# A nanobody on the surface of a UPF0215 protein

The surface this nanobody covers on UPF0215 protein DRJ69_04765, from the TACK group, is built from loops and helices. A loop presenting glycine, methionine and proline leads into a helix bearing valine, isoleucine and glutamates. Nearby lie the target's N-terminal segment and an arginine on another helix.

Target sequence: MAGSATSYRNAHNLAVLSIEGGSLPGGFKVKGSKAALLGVLMRRFRVEDLSWRLVDVDGLDGTEKALELASELAPCDIVMLGGVSYAGFNLIDPVRLTEKLGRPVVVVVEERPDNEAVRAALIKHFEDWEERWRVFEELASRSPIVEVKPREGGPVYVEAVGMPIVEAEAIVKELTKWGRTPEPLRAARLLVKGVSRSLLKKLLSSDR

Starting nanobody: EVQLVESGGGLVQAGGSLRLSCVASGIPISNGFMAWYRQPPGNERDWVATISDWRISYADSVKGRFTVSRDNAKNTLYLQMNSLEPEDTATYYCWDARGLIWGQGTLVTVSS

Computed backbone of the complex, before any changes:
């Protein structure tokens, strides 16, 4: 039986910090490249604040940059991620975020995670694959994957750390107004495209 | 060490009430999501209710009959169960999401 809506606070009233990654055109195909990581604070379907950081493509700084964004945009009630892989395999670790922030983290993806395929890709491309793999392994040990079917579009897949999965499912349903993407993530995806384009213009002009 | 200890289970007639307690040690109950689950005989564990600083929610099967609450000073989570039905017969578990920690359970038997 799926959980029902809360009687204490509706998900609309939660301060949701969403984090999304962008790329510069051609960005993460070049070692040493940077990409934007955007944090957006939303309440009642309104963007209340935002900030961004640069992360290294395929680097190891994703989690620390996410923590910096969460600190700058605090307080939030929950963190919502559109996945754990950013700028290639620069990862944001939901378990570490929950531990450091004391706030739940909800991960929402549009395709069912295939951890065996992820592991194979990490082994193939990274000498430090075990460190990167641990992020996926730890998340899988803390949360089942739950399929959430919206009224339109395909399903999304939800994992959560720091809250029961039935609550995360309910929150995702409550925050999804159109299509299958929760509004905090949809807003962050649109906004990070703009930030990424502006960064590209700056980078191209600086080398003249 | 973090521990969760449930108590208050027992035998009760249909229509009756029970109050379950879950005493937490090693972790404050005020900062996170805590929940009650139950495992009916021969079945899997089912979610019952959740409480945190900002959210209280219930499974549809218990809504209106069960109330979750907590006393931060006693570091204790409660489940008030009213209008009990035989279908509520189960071992009830307290759960803490931060440490993925379960209590040992307390048996509730509702006779018809």
């Amino acid at each position: 039986m799926a959980g029902s809506a809360t009687s204490y606070r509706n998900a609309h009233n939660l301060a949701v910090l969403s984090i999304e990654g962008g790329s510069l055109p051609g960005g993460f195909k070049v070692k040493g490249s940077k990409a934007a990581l955007l944090g957006v604070l939303m309440r009642r379907f309104r963007v209340e604040d935002l900030s961004w950081r640069l992360v290294d493509v395929d680097g190891l700084d994703g989690t620390e940059k996410a923590l910096e964004l969460a600190s700058e945009l605090a307080p939030c009630d929950i963190v919502m991620l559109g996945g754990v892989s950013y700028a290639g395999f620069n990862l944001i670790d939901p378990v570490r975020l929950t531990e450091k922030l004391g706030r739940p983290v909800v991960v929402v993806v549009e395709e069912r995670p295939d951890n065996e395929a992820v592991r194979a890709a990490l082994i193939k491309h990274f000498e430090d694959w075990e460190e990167r793999w641990r992020v996926f392994e730890e998340l899988a040990s803390r949360s089942p994957i739950v399929e959430v079917k919206p009224r339109e579009g395909g399903p999304v897949y939800v994992e959560a750390v720091g809250m029961p999965i039935v609550e995360a499912e309910a929150i995702v349903k409550e925050l999804t107004k159109w299509g299958r993407t929760p509004e905090p993530l949809r807003a962050a995806r649109l906004l990070v495209k703009g930030v990424s384009r502006s960064l590209l213009k700056k980078l191209l002009s600086s080398d003249r | 060490e973090v521990q969760l200890v449930e108590s208050g289970g027992g035998l009760v007639q249909a229509g009756g009430s029970l109050r379950l307690s879950c005493v937490a040690s090693g972790i404050p109950i005020s900062n996170g999501f805590m929940a009650w689950y139950r495992q009916p005989p021969g079945n899997e564990r089912d979610w019952v209710a959740t409480i945190s600083d900002w959210r209280i929610s219930y499974a549809d099967s218990v809504k209106g009959r069960f109330t979750v609450s907590r006393d931060n000073a006693k570091n204790t989570l409660y489940l008030q169960m009213n209008s009990l039905e035989p279908e509520d017969t189960a071992t009830y578990y307290c759960w803490d999401a931060r440490g993925l920690i379960w209590g040992q359970g307390t048996l509730v038997t509702v006779s018809s």

At the start, binder residues F33, T50, W95 and A97 cover the target's G162–P164 loop, and framework residue W47 rests on target V166. CDR2 meets target E167, E174 and the N-terminal segment, while CDR3 reaches target R142. Numbering is sequential along each chain and follows no antibody scheme.

Nothing here is measured: all structures and effects on binding are computed. Each design makes one or more replacements in the running best, initially the starting nanobody.

## The CDR loops around target P164 and E167

If F were changed to H at position 33, binding would probably be compromised. In CDR1, F33 lies against target P104, M163, P164 and E167, whereas the histidine design cannot be placed reliably on the target. A smaller, more polar ring may be a poorer cover for proline and methionine. F33 stays.

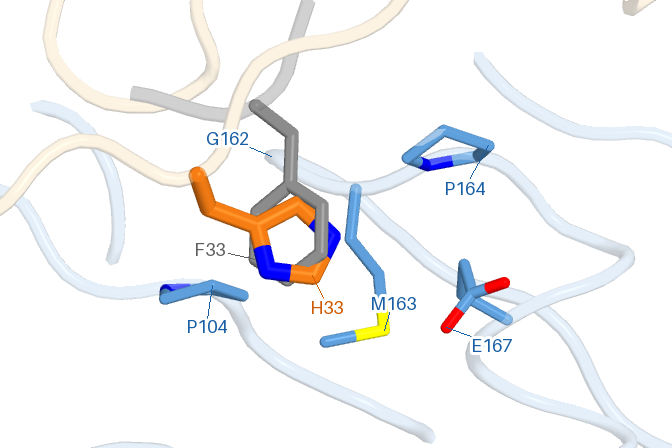
F to H at position 33, with the old side chain gray, the new one orange, and target P104, G162, M163, P164 and E167 blue. Here and below, any dashes link polar atoms that lie close in one sampled model; the text goes by what most predictions agree on, which may be fewer bonds.

Against the running best, D to E at position 53 is predicted to leave the nanobody a poorer binder. D53 in CDR2 has no consistent target partner, yet lengthening it at the same charge leaves the binding mode uncertain. The contacts do not explain the loss.

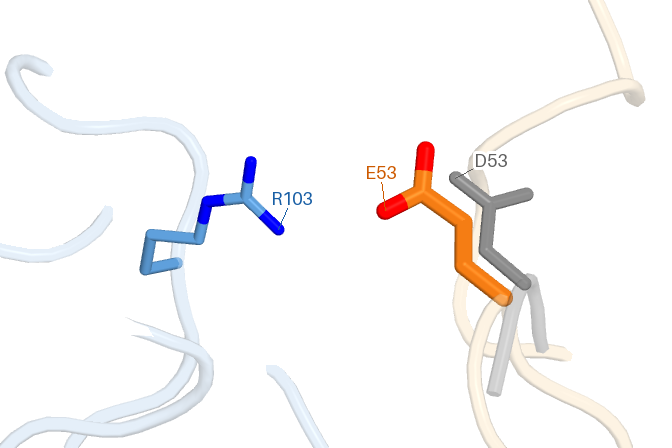
D to E at position 53, overlaid on the earlier pose, with target R103.

Bearing A to S at position 35 and Y to R at position 58, the nanobody is expected to bind less strongly. A35 in CDR1 only grazes target P164, and Y58 in CDR2 has no lasting contact here. The new complex is poorly defined, and the cost of the added hydroxyl cannot be separated from that of the added charge.

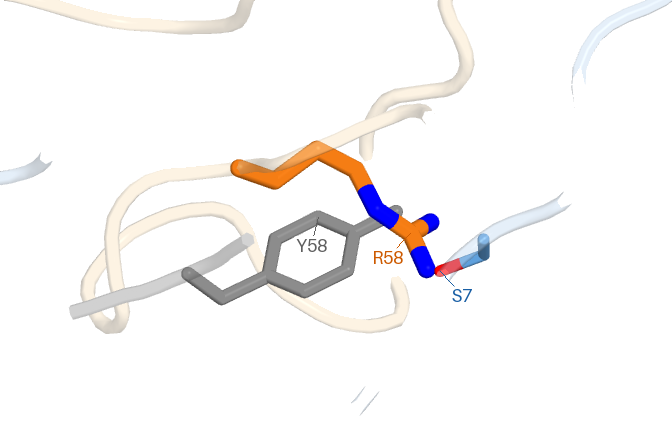
Y to R at position 58, with target S7.

With A to I at position 97 in place, modelled binding is weaker than for the running best. A97 in CDR3 sets its methyl group against target G162 and M163. Isoleucine yields no dependable arrangement, perhaps because its branched side chain is too bulky so close to the loop.

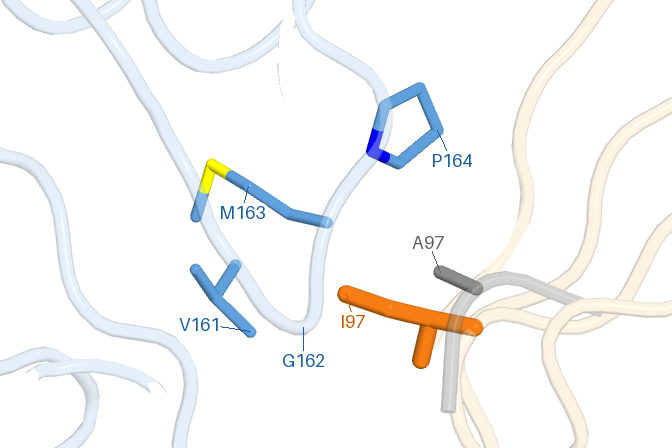
A to I at position 97, overlaid on the earlier pose, with target V161 to P164.

If R were changed to G at position 55, binding would probably suffer. R55 in CDR2 leans on target E167 and forms salt bridges with E167 and E174. Glycine has no side chain to offer these acids, which plausibly explains why the design finds no clear position. The starting nanobody remains the running best.

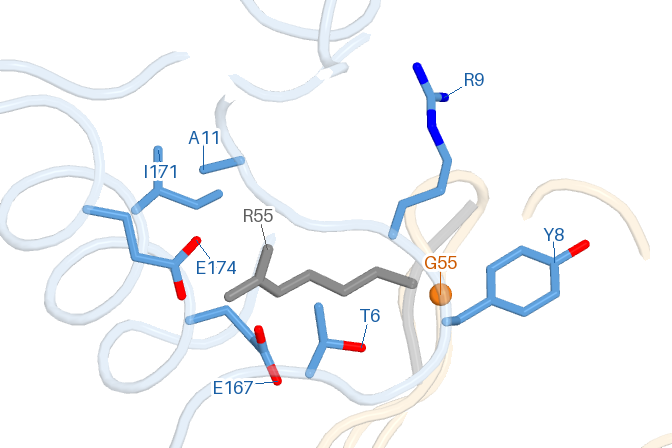
R to G at position 55, overlaid on the earlier pose, with target residues including Y8, R9, E167 and E174.

## Target R142 and the G162–P164 loop

Against the running best, L to N at position 100 is predicted to make the nanobody a far better binder. Both side chains lie against target R142 from CDR3, so the partner is unchanged. A polar amide may suit this charged neighbour better than leucine does, although no new hydrogen bond appears to account for so large a gain. N100 is carried forward.

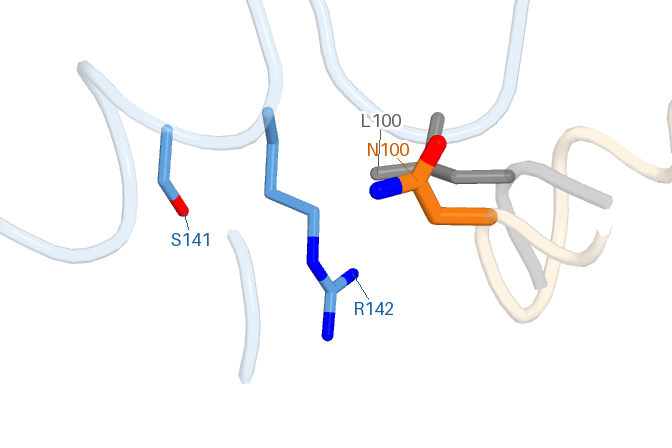
L to N at position 100, with target S141 and R142.

Bearing F to W at position 33 and R to N at position 98, the nanobody is expected to bind more strongly. W33 keeps the contacts with target M163, P164 and E167, though here not P104. In CDR3, N98 brushes target R142 and G162, where R98 had no regular partner. Binder R55 also stops packing against target E167.

The larger ring may cover the loop better, and removing a positive charge near target R142 may ease repulsion, but neither replacement is tested alone. Both join the running best.

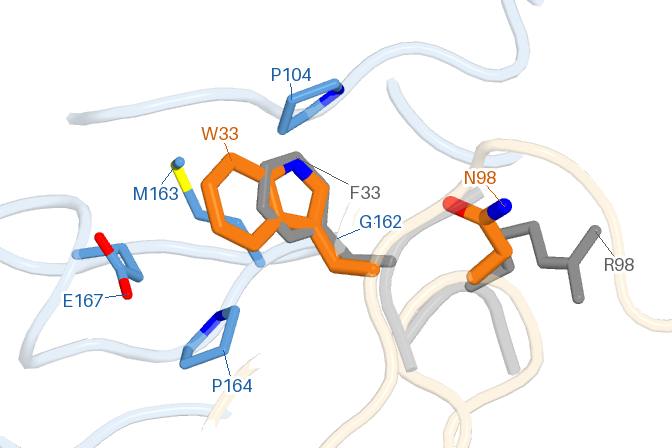
F to W at position 33 and R to N at position 98, with target P104, G162, M163, P164 and E167.

With T to D at position 50 in place, predicted binding is far weaker than for the running best. T50 in CDR2 sits against target P164 and E167, while the aspartate design has no trustworthy placement. A carboxylate here would probably repel the glutamate and be poorly solvated beside the proline. T50 stays.

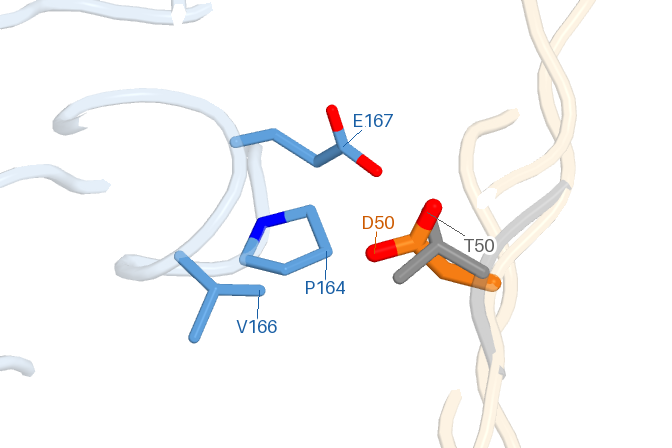
T to D at position 50, overlaid on the earlier pose, with target P164, V166 and E167.

If W were changed to Y at position 95, binding would probably be improved. W95 in CDR3 touches target M163 and P164, but Y95 keeps no persistent contact, and a backbone hydrogen bond between binder W54 and target R9 also disappears. These losses do not explain the gain; one possibility is that the smaller ring fits better now that position 33 holds tryptophan. Y95 is carried forward.

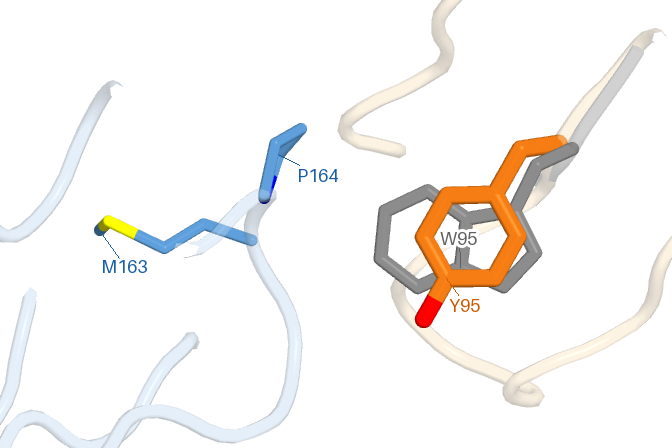
W to Y at position 95, with target M163 and P164.

Against the running best, A to S at position 97 is predicted to leave a much poorer binder. Alanine's fit against target G162 and M163 gives way to an uncertain complex. Serine adds little bulk, so the likely cost is a hydroxyl buried without a partner. Together with the isoleucine result, this suggests a site that is both tight and nonpolar.

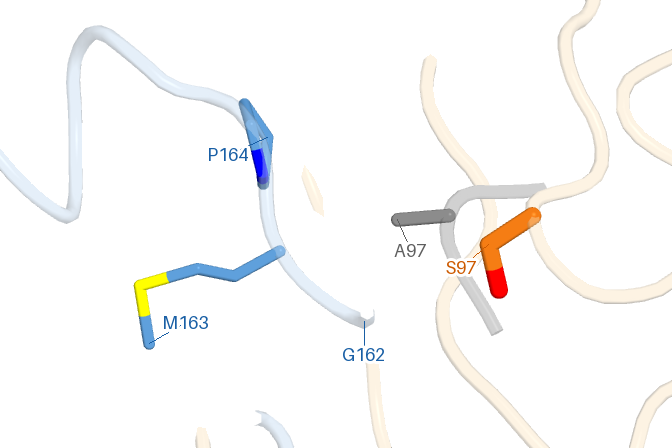
A to S at position 97, with target G162, M163 and P164.

## The target's N-terminal segment and the interface rim

Bearing R to V at position 55, the nanobody is expected to bind far less strongly. In the running best, R55 lies against target Y8, hydrogen bonds to Y8 and the backbone of R9, and forms salt bridges with E167 and E174. Valine lacks the reach, charge and side-chain donors for this role, which is probably why its design cannot be positioned with confidence.

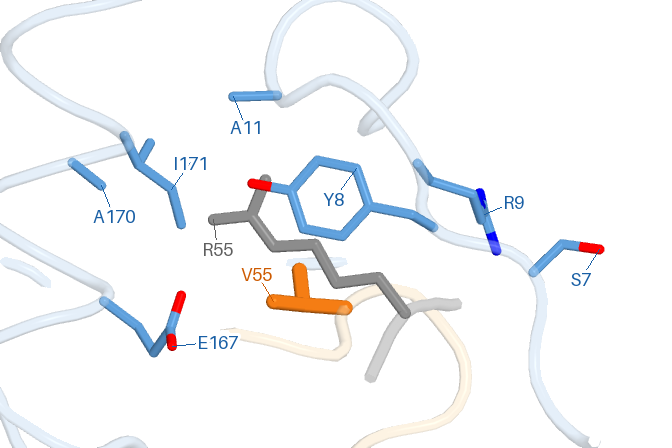
R to V at position 55, with target residues including Y8, R9, E167 and I171.

With I to L at position 56 and A to G at position 97 in place, modelled binding is much weaker than for the running best. I56 in CDR2 only skims target G3, whereas A97 sits against target G162 and M163. The new binding mode is unresolved. Losing the methyl group would fit the other results at position 97, but the leucine may contribute too.

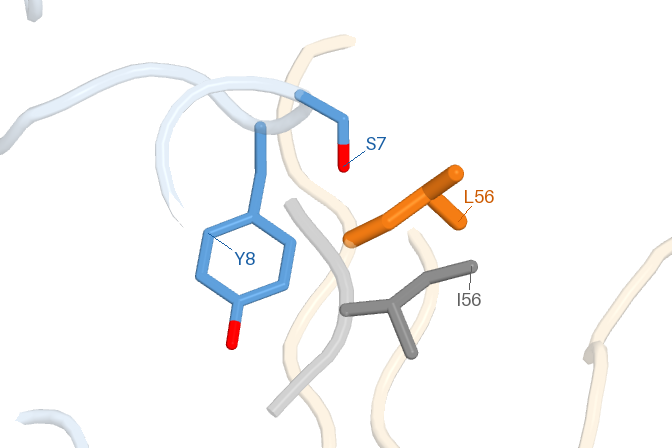
I to L at position 56, with target S7 and Y8.

If A to I at position 59 and N to K at position 100 were made together, binding would probably be severely compromised. A59 in CDR2 has no stable target contact, while N100 rests on target R142. No reliable complex emerges after the change. Repulsion between lysine and that arginine is a reasonable suspect, though this design does not isolate it.

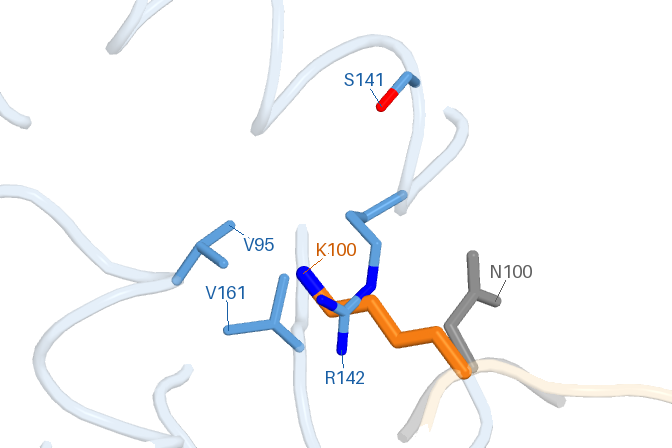
N to K at position 100, overlaid on the earlier pose, with target V95, S141, R142 and V161.

Against the running best, Y to F at position 58 with A to V at position 59 is predicted to leave binding essentially unchanged. Y58 now lies against target G3, a contact that F58 gives up, and neither residue at position 59 steadily engages the target. The nanobody shifts on the surface, yet these conservative CDR2 replacements appear to be tolerated. Neither is kept.

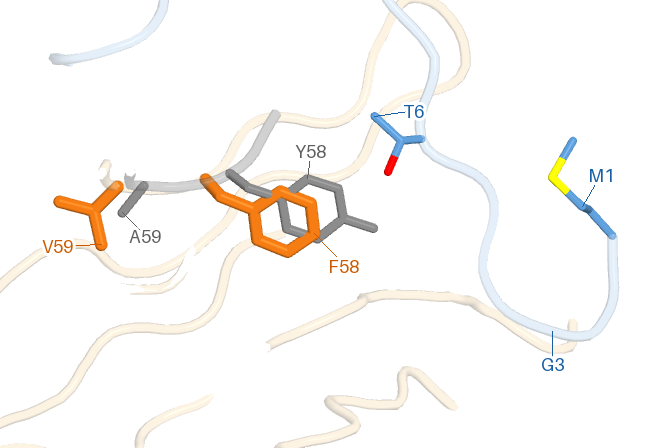
Y to F at position 58 and A to V at position 59, with target M1, G3 and T6.

Bearing R to D at position 55, the nanobody is expected to bind far less strongly. Arginine's salt bridges and hydrogen bonds vanish, and aspartate merely grazes target S7 and N10. The nanobody moves: its W47 meets target A5, and its W54 leaves target A11 to touch and hydrogen bond with target D77. These new contacts evidently do not compensate. Charge repulsion may add to the damage, but since glycine and valine also lose, the shared cause is probably the missing arginine.

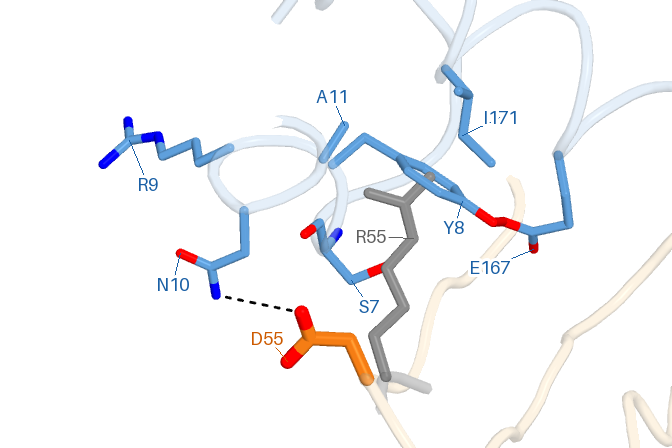
R to D at position 55, with target residues including S7, Y8, R9, N10 and E167.

With Y to V at position 58 in place, computed binding is about the same as for the running best. Valine gives up both the aromatic ring and the contact with target G3, which suggests that neither contributes much. Y58 is retained.

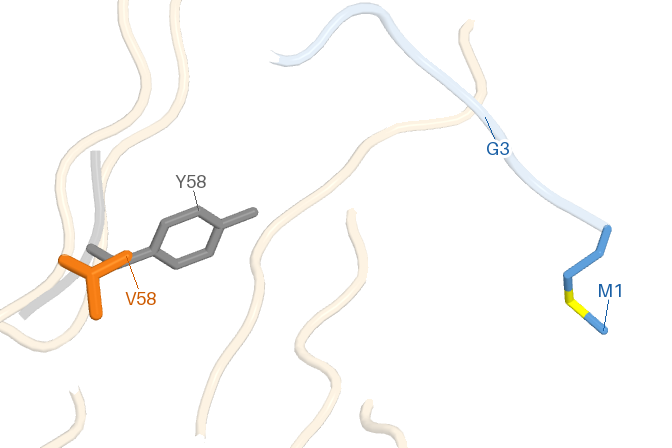
Y to V at position 58, with target M1 and G3.

If G were changed to S at position 99, binding would probably be largely untouched. G99 in CDR3 makes only glancing contact with target R142, and serine has no regular partner, so little seems to be at stake. The replacement is not adopted.

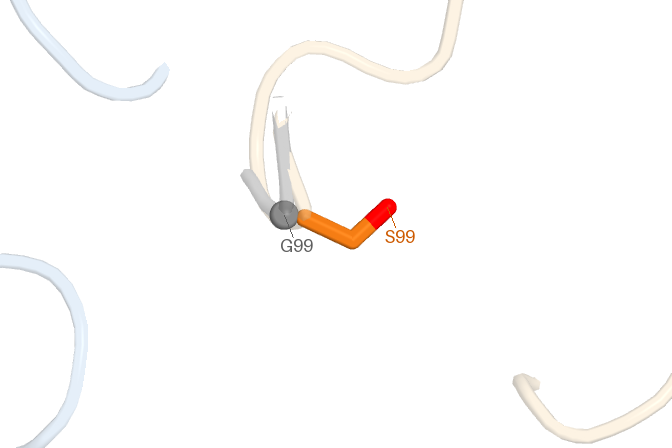
G to S at position 99, with no target residue close enough to be drawn.

## The interface as a whole

The overall best design carries F to W at position 33, W to Y at position 95, R to N at position 98 and L to N at position 100. Its interface is modelled with confidence, and it is predicted to bind far better than the starting nanobody.

Its sequence: EVQLVESGGGLVQAGGSLRLSCVASGIPISNGWMAWYRQPPGNERDWVATISDWRISYADSVKGRFTVSRDNAKNTLYLQMNSLEPEDTATYYCYDANGNIWGQGTLVTVSS

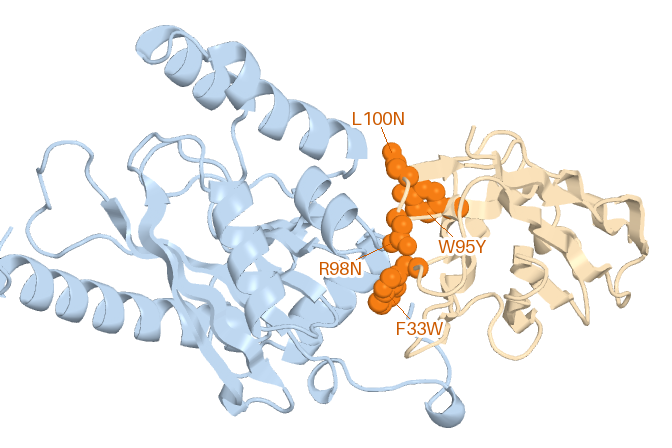
The whole final complex, with the target pale blue, the binder pale orange and the side chains that differ from the start as orange spheres.

The predictions favor nonpolar cover, closely matched in size, over the target's G162–P164 loop. Binder position 33 suits a hydrophobic aromatic ring over histidine, with tryptophan gaining in company with N98. Position 97 favors alanine over a bulkier or more polar side chain. Alongside W33, tyrosine is preferred to tryptophan at position 95 even though it touches the target less. Binder W47 on target V166, and binder W54 on target R9 to A11, L14 and I171, extend the packing, although neither is tested by replacement.

Around the target's charged residues, the predictions favor complementary or neutral polar partners. Binder position 55 calls for arginine, which links target E167 and E174 to the N-terminal segment. Binder T50 and S57 offer hydrogen bonds to target E167, and asparagine at position 100 suits target R142 far better than leucine does. Acids at positions 50 and 55 are best avoided, as probably is a positive charge at position 100. Positions 58, 59 and 99 accept some neutral replacements without predicted benefit, but the loss with glutamate at position 53 cautions that a residue with no steady contact can still matter.